# Nanobody mutants against a Chloroflexota antibiotic biosynthesis monooxygenase

Target sequence, possibly a single domain: MILEHIILDVVPEQAEAFVEAFRQASPIIAATDGYIRHELNCCLETPGRFVLLVQWDTLEAHMVNFRQSPAYEQWRAALHHFYVNKPLVEHFELAYAHAAPVK

Starting nanobody, numbered sequentially along the chain: QVQLVESGGGLVQSGDSLRLSCTASGRSISDLELGWYRQAPGKRRELVADISAYGSTIYADSVKGRFTISRDNTKDTVYLQMNSLKPEDTAVYYCNALDLRKDNDYWGKGTQVTVSS

Backbone model:
């Protein structure tokens, strides 16, 4: 299981429009073979900054099944024009996890 | 390895046109996503325009309708046609190439565009 991590910077005045466009585009990435889940989180300190977190079965699910598909073209057409700068895309494997006990 | 060399920058007056070129060496650009970014002094590098390997284009709102990105795969070159230039377009313009299979991108050294009033 692989975590894709991206910091996205959007013009703050466009942040609300970006989240709506992101919501509508989410089925595009979600249809990819090897996709598990994703979430978009607003940065509390920096207006217009988000973190996108996507979980994949494998690195190849992102880099091949999504990035080399017609779905990727649809995804970038819907969302990439919002980005102020070029995001750094990084991938992580789980090293450790801990959770609070369920009450 | 991909080497990117920009050309076509210069000093022009408001309302003028310029065409930037970026020529790649080391491999074919045919399967690369290509783009132009710019950075004004004291500002972040920002997207100007981007073109997919399939020819699909994306423009920043500030340049839409004035700038046109295009690619010529036979010459391994990406172009930026900049019409109706404004002082706000003054920046160093950088060429970018991305290989989607490797999530690895390449940057040119940039070319200066200065638009005087």

All structures and outcomes here are computed, with each verdict resting on a predicted interface rather than an experiment.

## R to F at position 101

The binder's R101, in CDR3, lies against target Q68. Swapping it for F is predicted to be very harmful compared with the starting design, which remains the reference. The mutant cannot be placed reliably. A flexible, polar side chain may suit this spot better than a ring, although the Q68 contact hardly explains so large an effect.

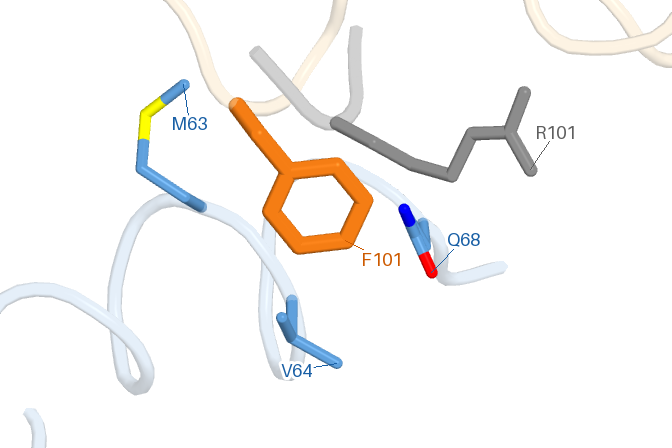
R to F at position 101, with the old side chain in gray, the new one in orange and target M63, V64 and Q68 in blue. Only one of the repeated predictions is pictured each time, with dashes for its possible hydrogen bonds; a bond that most other predictions lack is treated as absent in the text.

## K to T at position 102 and D to L at position 105

In CDR3, K102 grazes target M63 and D105 grazes target K86. Together the swaps are expected to help, and this mutant becomes the reference. T102 stays peripheral, while L105 settles against K86 and the binder's E33 gains a salt bridge to that lysine. Leucine may suit the hydrocarbon stem of K86, but neither swap is tested alone.

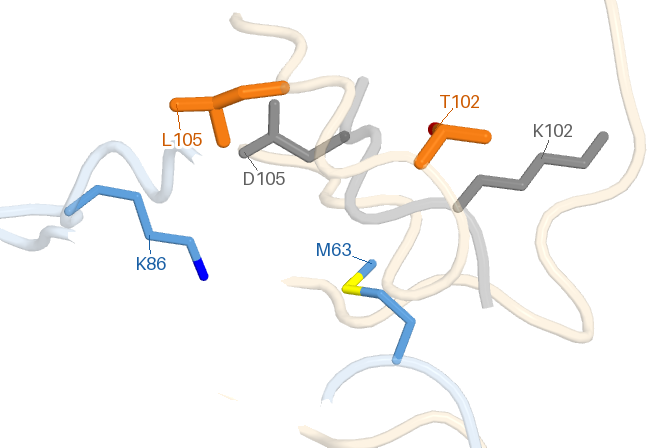
K to T at position 102 and D to L at position 105, with target M63 and K86.

## E to R at position 33 and Y to S at position 54

The binder's E33, in CDR1, hydrogen-bonds to target Y72 and forms salt bridges with R76 and K86, while Y54 in CDR2 rests on target E73. The pair is expected to hurt badly and is dropped. No dependable binding mode emerges. Charge reversal beside basic residues is a plausible cause, though losing the ring may contribute.

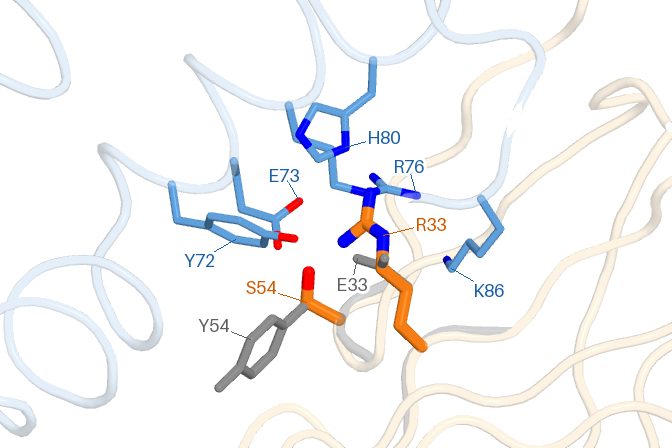
E to R at position 33 and Y to S at position 54, overlaid on the reference pose with target Y72, E73, R76, H80 and K86.

## Y to F at position 54

This swap removes only the hydroxyl from the ring that meets target E73. It is predicted to be harmless, without enough gain to replace the reference. F54 keeps the contact and the binder's S52 now leans on target R76, so the hydroxyl appears dispensable.

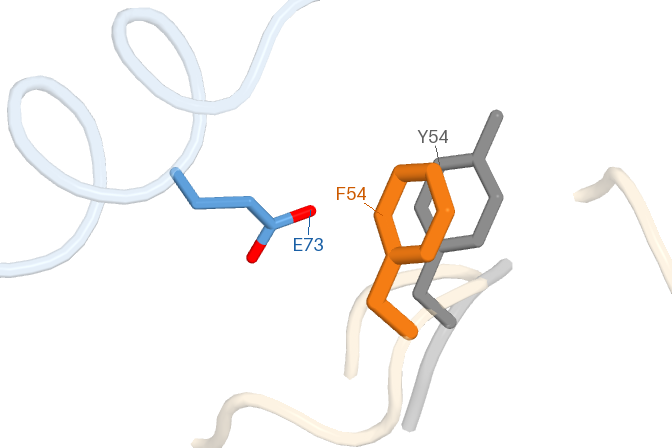
Y to F at position 54, beside target E73.

## S to A at position 52

S52, in CDR2, hydrogen-bonds to target E73. Alanine is predicted to be very harmful and is not kept. It merely brushes E73 and R76, and other links disappear: binder R44 to target D9, binder L47 to target V84 and binder S56 to target R76. The serine hydroxyl may therefore help seat the whole nanobody.

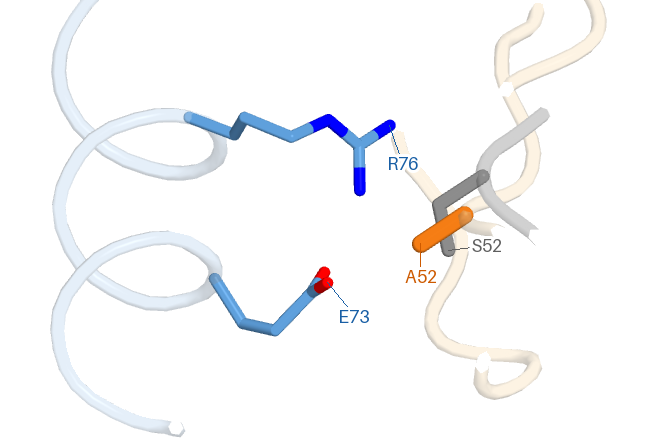
S to A at position 52, with target E73 and R76.

## I to F at position 58 and D to N at position 103

I58, in CDR2, nestles against target R76, H80 and H81, while D103 in CDR3 forms a salt bridge with target R67 and touches V89. The combination is expected to hurt, so the reference stands. F58 meets R76 and A77 but leaves the histidines. N103 contacts target M63 and hydrogen-bonds to R67 and the V89 backbone, while the binder's R44 loses its salt bridge to target D9. The ring may fit poorly, but this mutant cannot separate the swaps.

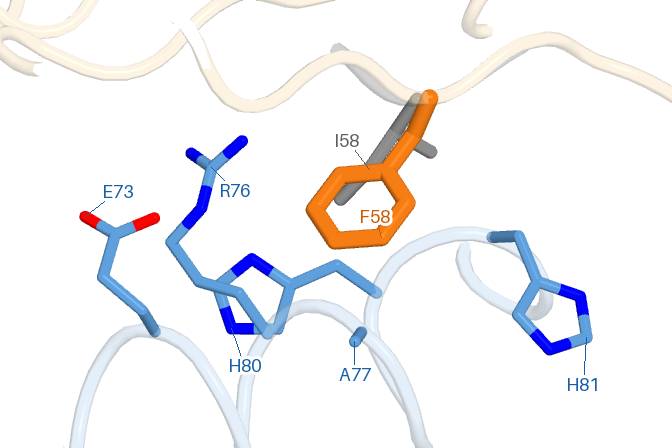
I to F at position 58, with target E73, R76, A77, H80 and H81.

## E to K at position 33

Here the glutamate that engages target Y72, R76 and K86 is swapped alone. Lysine is predicted to be very harmful and is discarded. The complex has no trustworthy arrangement, probably because repulsion replaces the salt bridges.

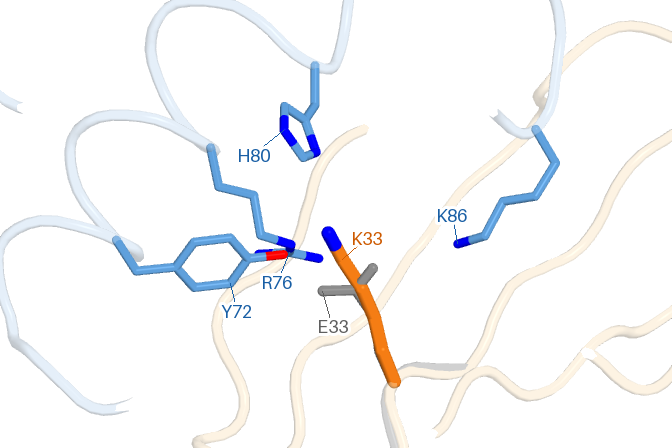
E to K at position 33, overlaid on the reference pose with target Y72, R76, H80 and K86.

## L to I at position 105

The binder's L105 lies along target K86. Its isomer is expected to hurt, and leucine stays. I105 only skims target K86 and P87, suggesting that branching nearer the backbone gives a poorer fit despite equal hydrophobicity.

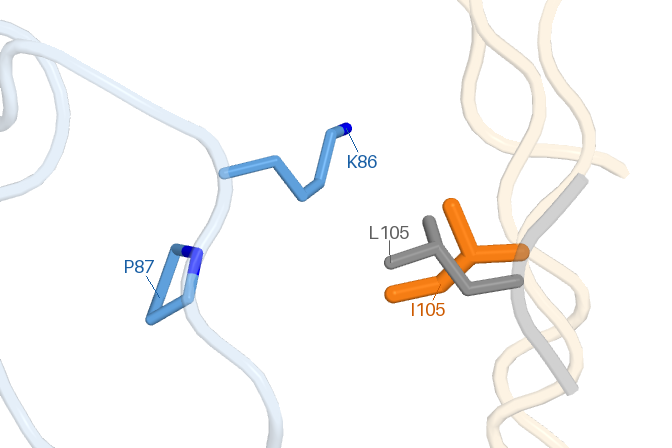
L to I at position 105, with target K86 and P87.

## E to D at position 33

Aspartate keeps the charge that E33 presents to target R76 and K86, on a side chain one carbon shorter. The swap is predicted to be very harmful and is rejected. With no reliable placement of this mutant, the likely lesson is that reach matters as well as charge.

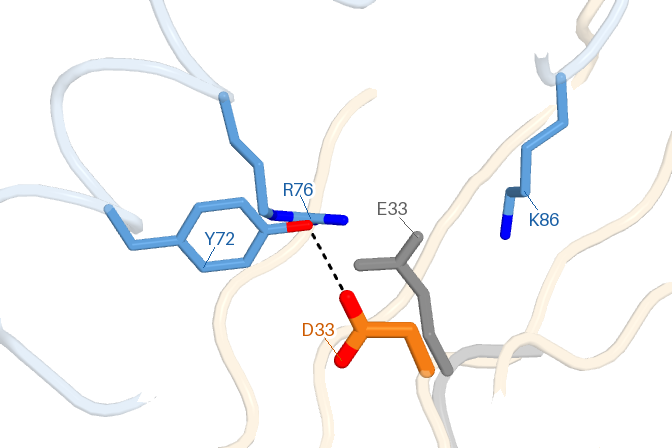
E to D at position 33, with target Y72, R76 and K86.

## N to D at position 96

N96, in CDR3, touches target K86 and hydrogen-bonds to it. Aspartate is expected to hurt, leaving the reference unchanged. D96 does form a salt bridge with K86, but that lysine already pairs with the binder's E33, so another acid may not repay the cost of shedding its water.

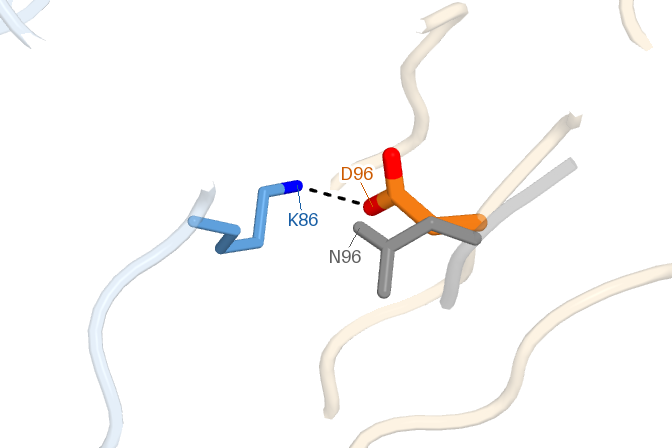
N to D at position 96, beside target K86.

## L to I at position 98

L98 is another CDR3 residue resting on target K86. Isoleucine is predicted to be harmless, but is not adopted. Its contact with K86 is fainter, and the binder's E33 loses its hydrogen bond to target Y72, so modest loosening here seems tolerable.

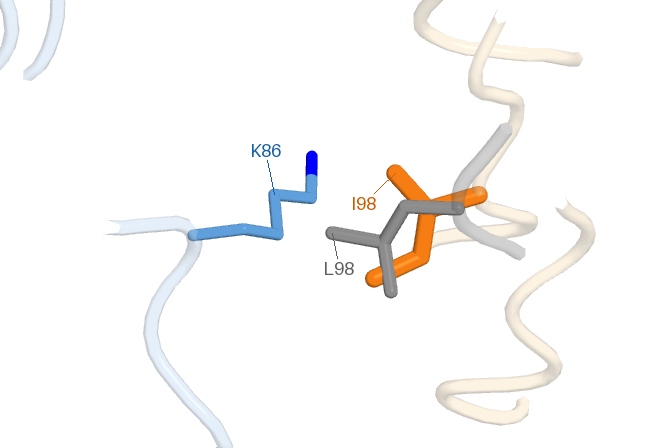
L to I at position 98, beside target K86.

## E to P at position 33

Proline replaces the acid that links target Y72, R76 and K86. It is expected to hurt severely, and glutamate stays. No credible complex is obtained, presumably because proline cannot make those polar bonds and may also distort CDR1.

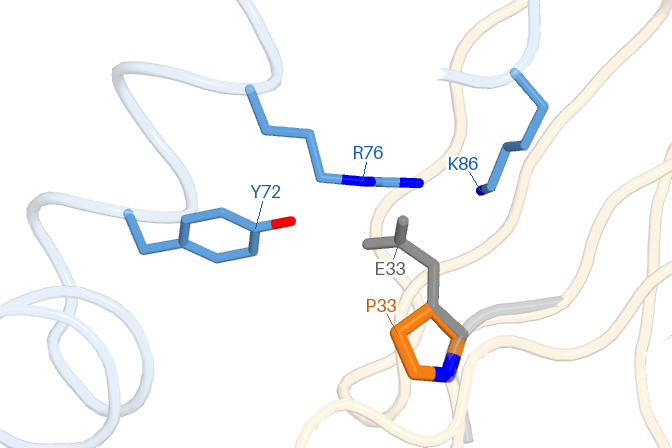
E to P at position 33, overlaid on the reference pose with target Y72, R76 and K86.

## L to Y at position 98

The binder's leucine against target K86 now becomes a larger aromatic residue. This swap is predicted to be helpful, making the mutant the new reference. Y98 retains the K86 contact and adds a hydrogen bond to target R67. The gain probably comes from a polar tip that neither leucine nor isoleucine offers.

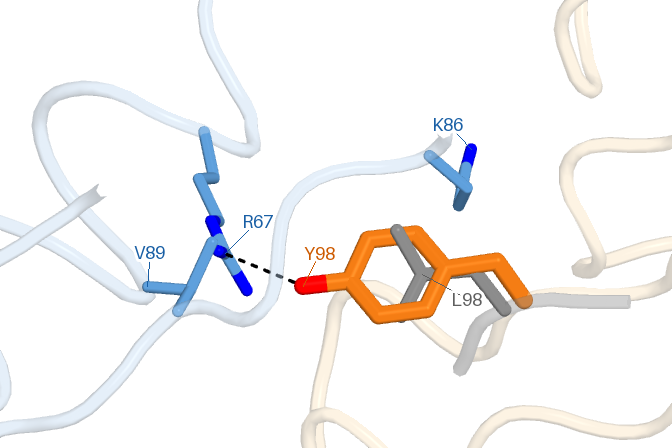
L to Y at position 98, with target R67, K86 and V89.

## D to N at position 103

The binder's D103, salt-bridged to target R67, is this time swapped alone. Asparagine is expected to help and is carried into the reference. N103 hydrogen-bonds to R67 and the target's V89 backbone, and the binder's Y98 now also lies against R67. An amide can donate as well as accept hydrogen bonds, which may outweigh the lost charge. This points to F58 as the earlier pair's liability, although the background has since changed.

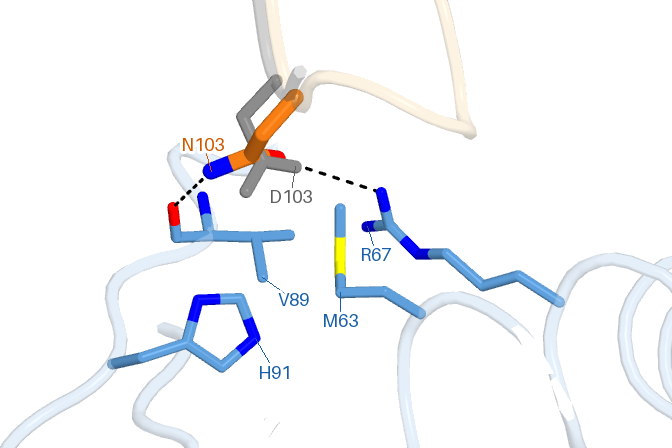
D to N at position 103, with target M63, R67, V89 and H91.

## I to Q at position 51 and N to Y at position 103

I51, in CDR2, scarcely reaches target R76, while N103 bonds to target R67 and the V89 backbone. The pair is predicted to be very harmful and is set aside. Q51 remains marginal, but Y103 trades its predecessor's bonds for contact with target L59 and M63. The binder's Y98 loses R67, and E33 loses target Y72. New contacts, including binder D50 with target K86, do not compensate. Disruption around R67 seems the likelier cause, though Q51 cannot be excluded.

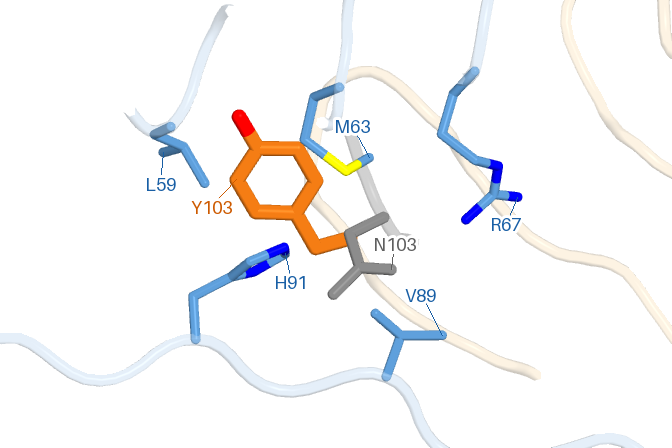
N to Y at position 103, with target L59, M63, R67, V89 and H91.

## I to Q at position 58

The binder's I58 sits among target R76, H80 and H81. Glutamine is expected to hurt, so isoleucine is retained. Q58 still touches the histidines and hydrogen-bonds to the backbone of R76 and H81, but the binder's S56 loses a hydrogen bond to R76. A compact aliphatic group appears to suit this patch better.

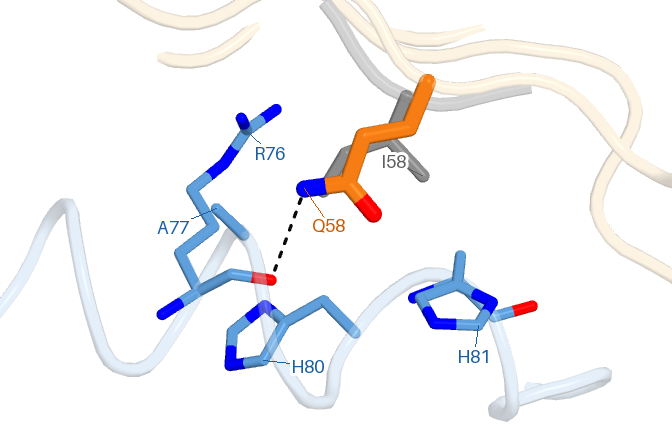
I to Q at position 58, with target R76, A77, H80 and H81.

## E to F at position 33

A hydrophobic ring takes the place of the acid bound to target Y72, R76 and K86. The swap is predicted to be very harmful, and the reference holds. The nanobody docks differently, with F33 against target Y83, N85, K86 and P87, which suggests that glutamate anchors the original orientation.

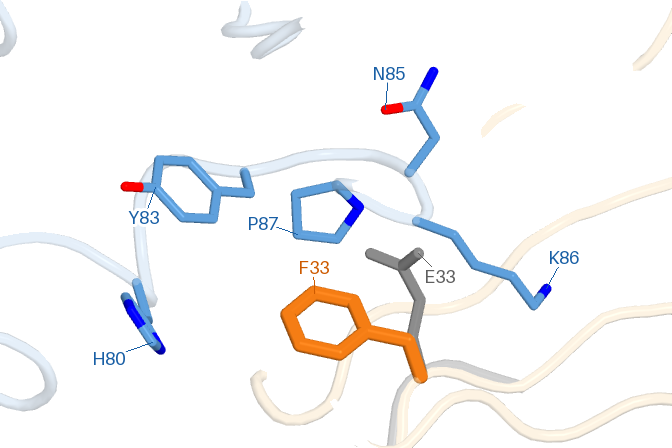
E to F at position 33, with the old binder overlaid on the new pose beside target H80, Y83, N85, K86 and P87.

## D to N at position 50 and R to Y at position 101

D50, in CDR2, holds target R76 through a salt bridge and a backbone hydrogen bond, while R101 touches target Q68. These swaps are expected to hurt greatly and are not kept. The binding mode is left unresolved. Either could be responsible, since N50 lacks the charge and a ring at 101 has already fared poorly.

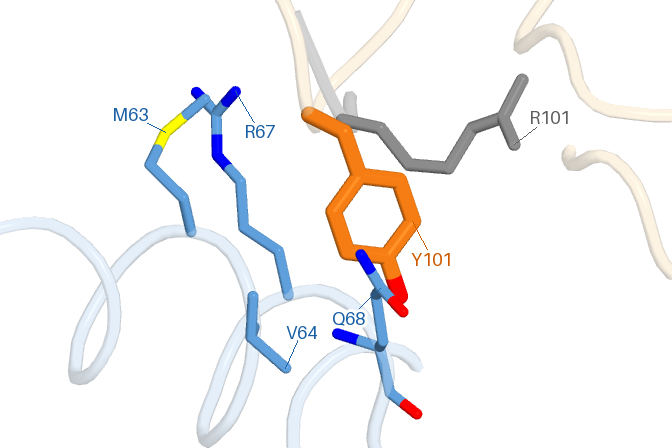
R to Y at position 101, overlaid on the reference pose with target M63, V64, R67 and Q68.

## N to D at position 96, with Y98 and N103 present

In this reference, the binder's N96 touches target K86 without hydrogen-bonding to it. Aspartate is now predicted to be harmless, though it does not displace the reference. D96 again forms a salt bridge with K86, while binder Y37 gains contact with target N85 and binder R44 loosens against target D9. The swap may cost less because asparagine has no hydrogen bond to surrender.

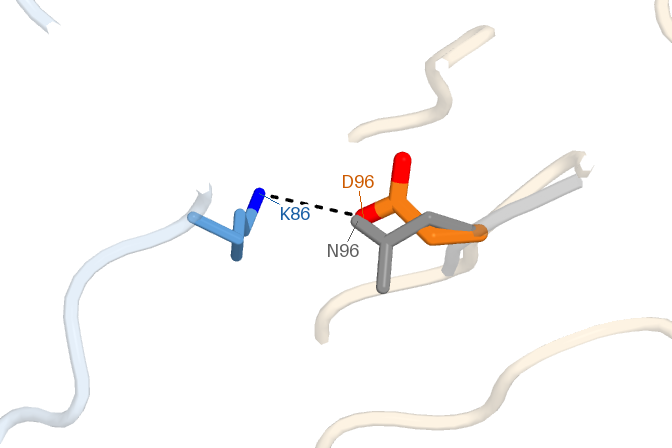
N to D at position 96, next to target K86.

## The final design and what the target favors

The best design carries L to Y at position 98, K to T at position 102, D to N at position 103 and D to L at position 105. Its interface is confidently modelled and is predicted to be far better than the starting one.

Final sequence: QVQLVESGGGLVQSGDSLRLSCTASGRSISDLELGWYRQAPGKRRELVADISAYGSTIYADSVKGRFTISRDNTKDTVYLQMNSLKPEDTAVYYCNAYDLRTNNLYWGKGTQVTVSS

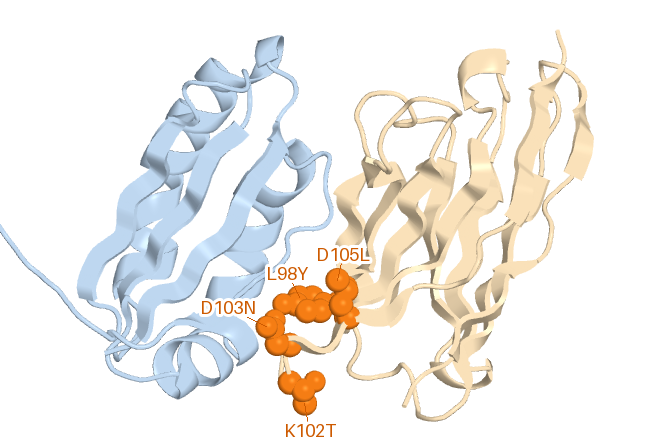
The final complex, with the target in pale blue, the binder in pale orange and the changed side chains as orange spheres.

The predictions favor a binder organized around the target's R76, K86 and R67. Glutamate at binder position 33 spans R76 and K86, and every replacement tried fares much worse. In CDR2, the preferred residues are serine at 52, bonding to target E73, and isoleucine at 58, against target H80 and H81. Either Y or F serves at 54, and D50 is best kept, although it is never swapped alone.

In CDR3, the predictions favor leucine at 105 along target K86, tyrosine at 98 reaching from K86 to R67, and asparagine at 103 linking R67 to the target's V89 backbone. They argue against rings at 101 and probably at 58 and 103, a polar residue at 58, and an added acid at 96. Basic as this surface is, well-placed hydrogen bonds and close-fitting side chains appear to serve it better than extra negative charge.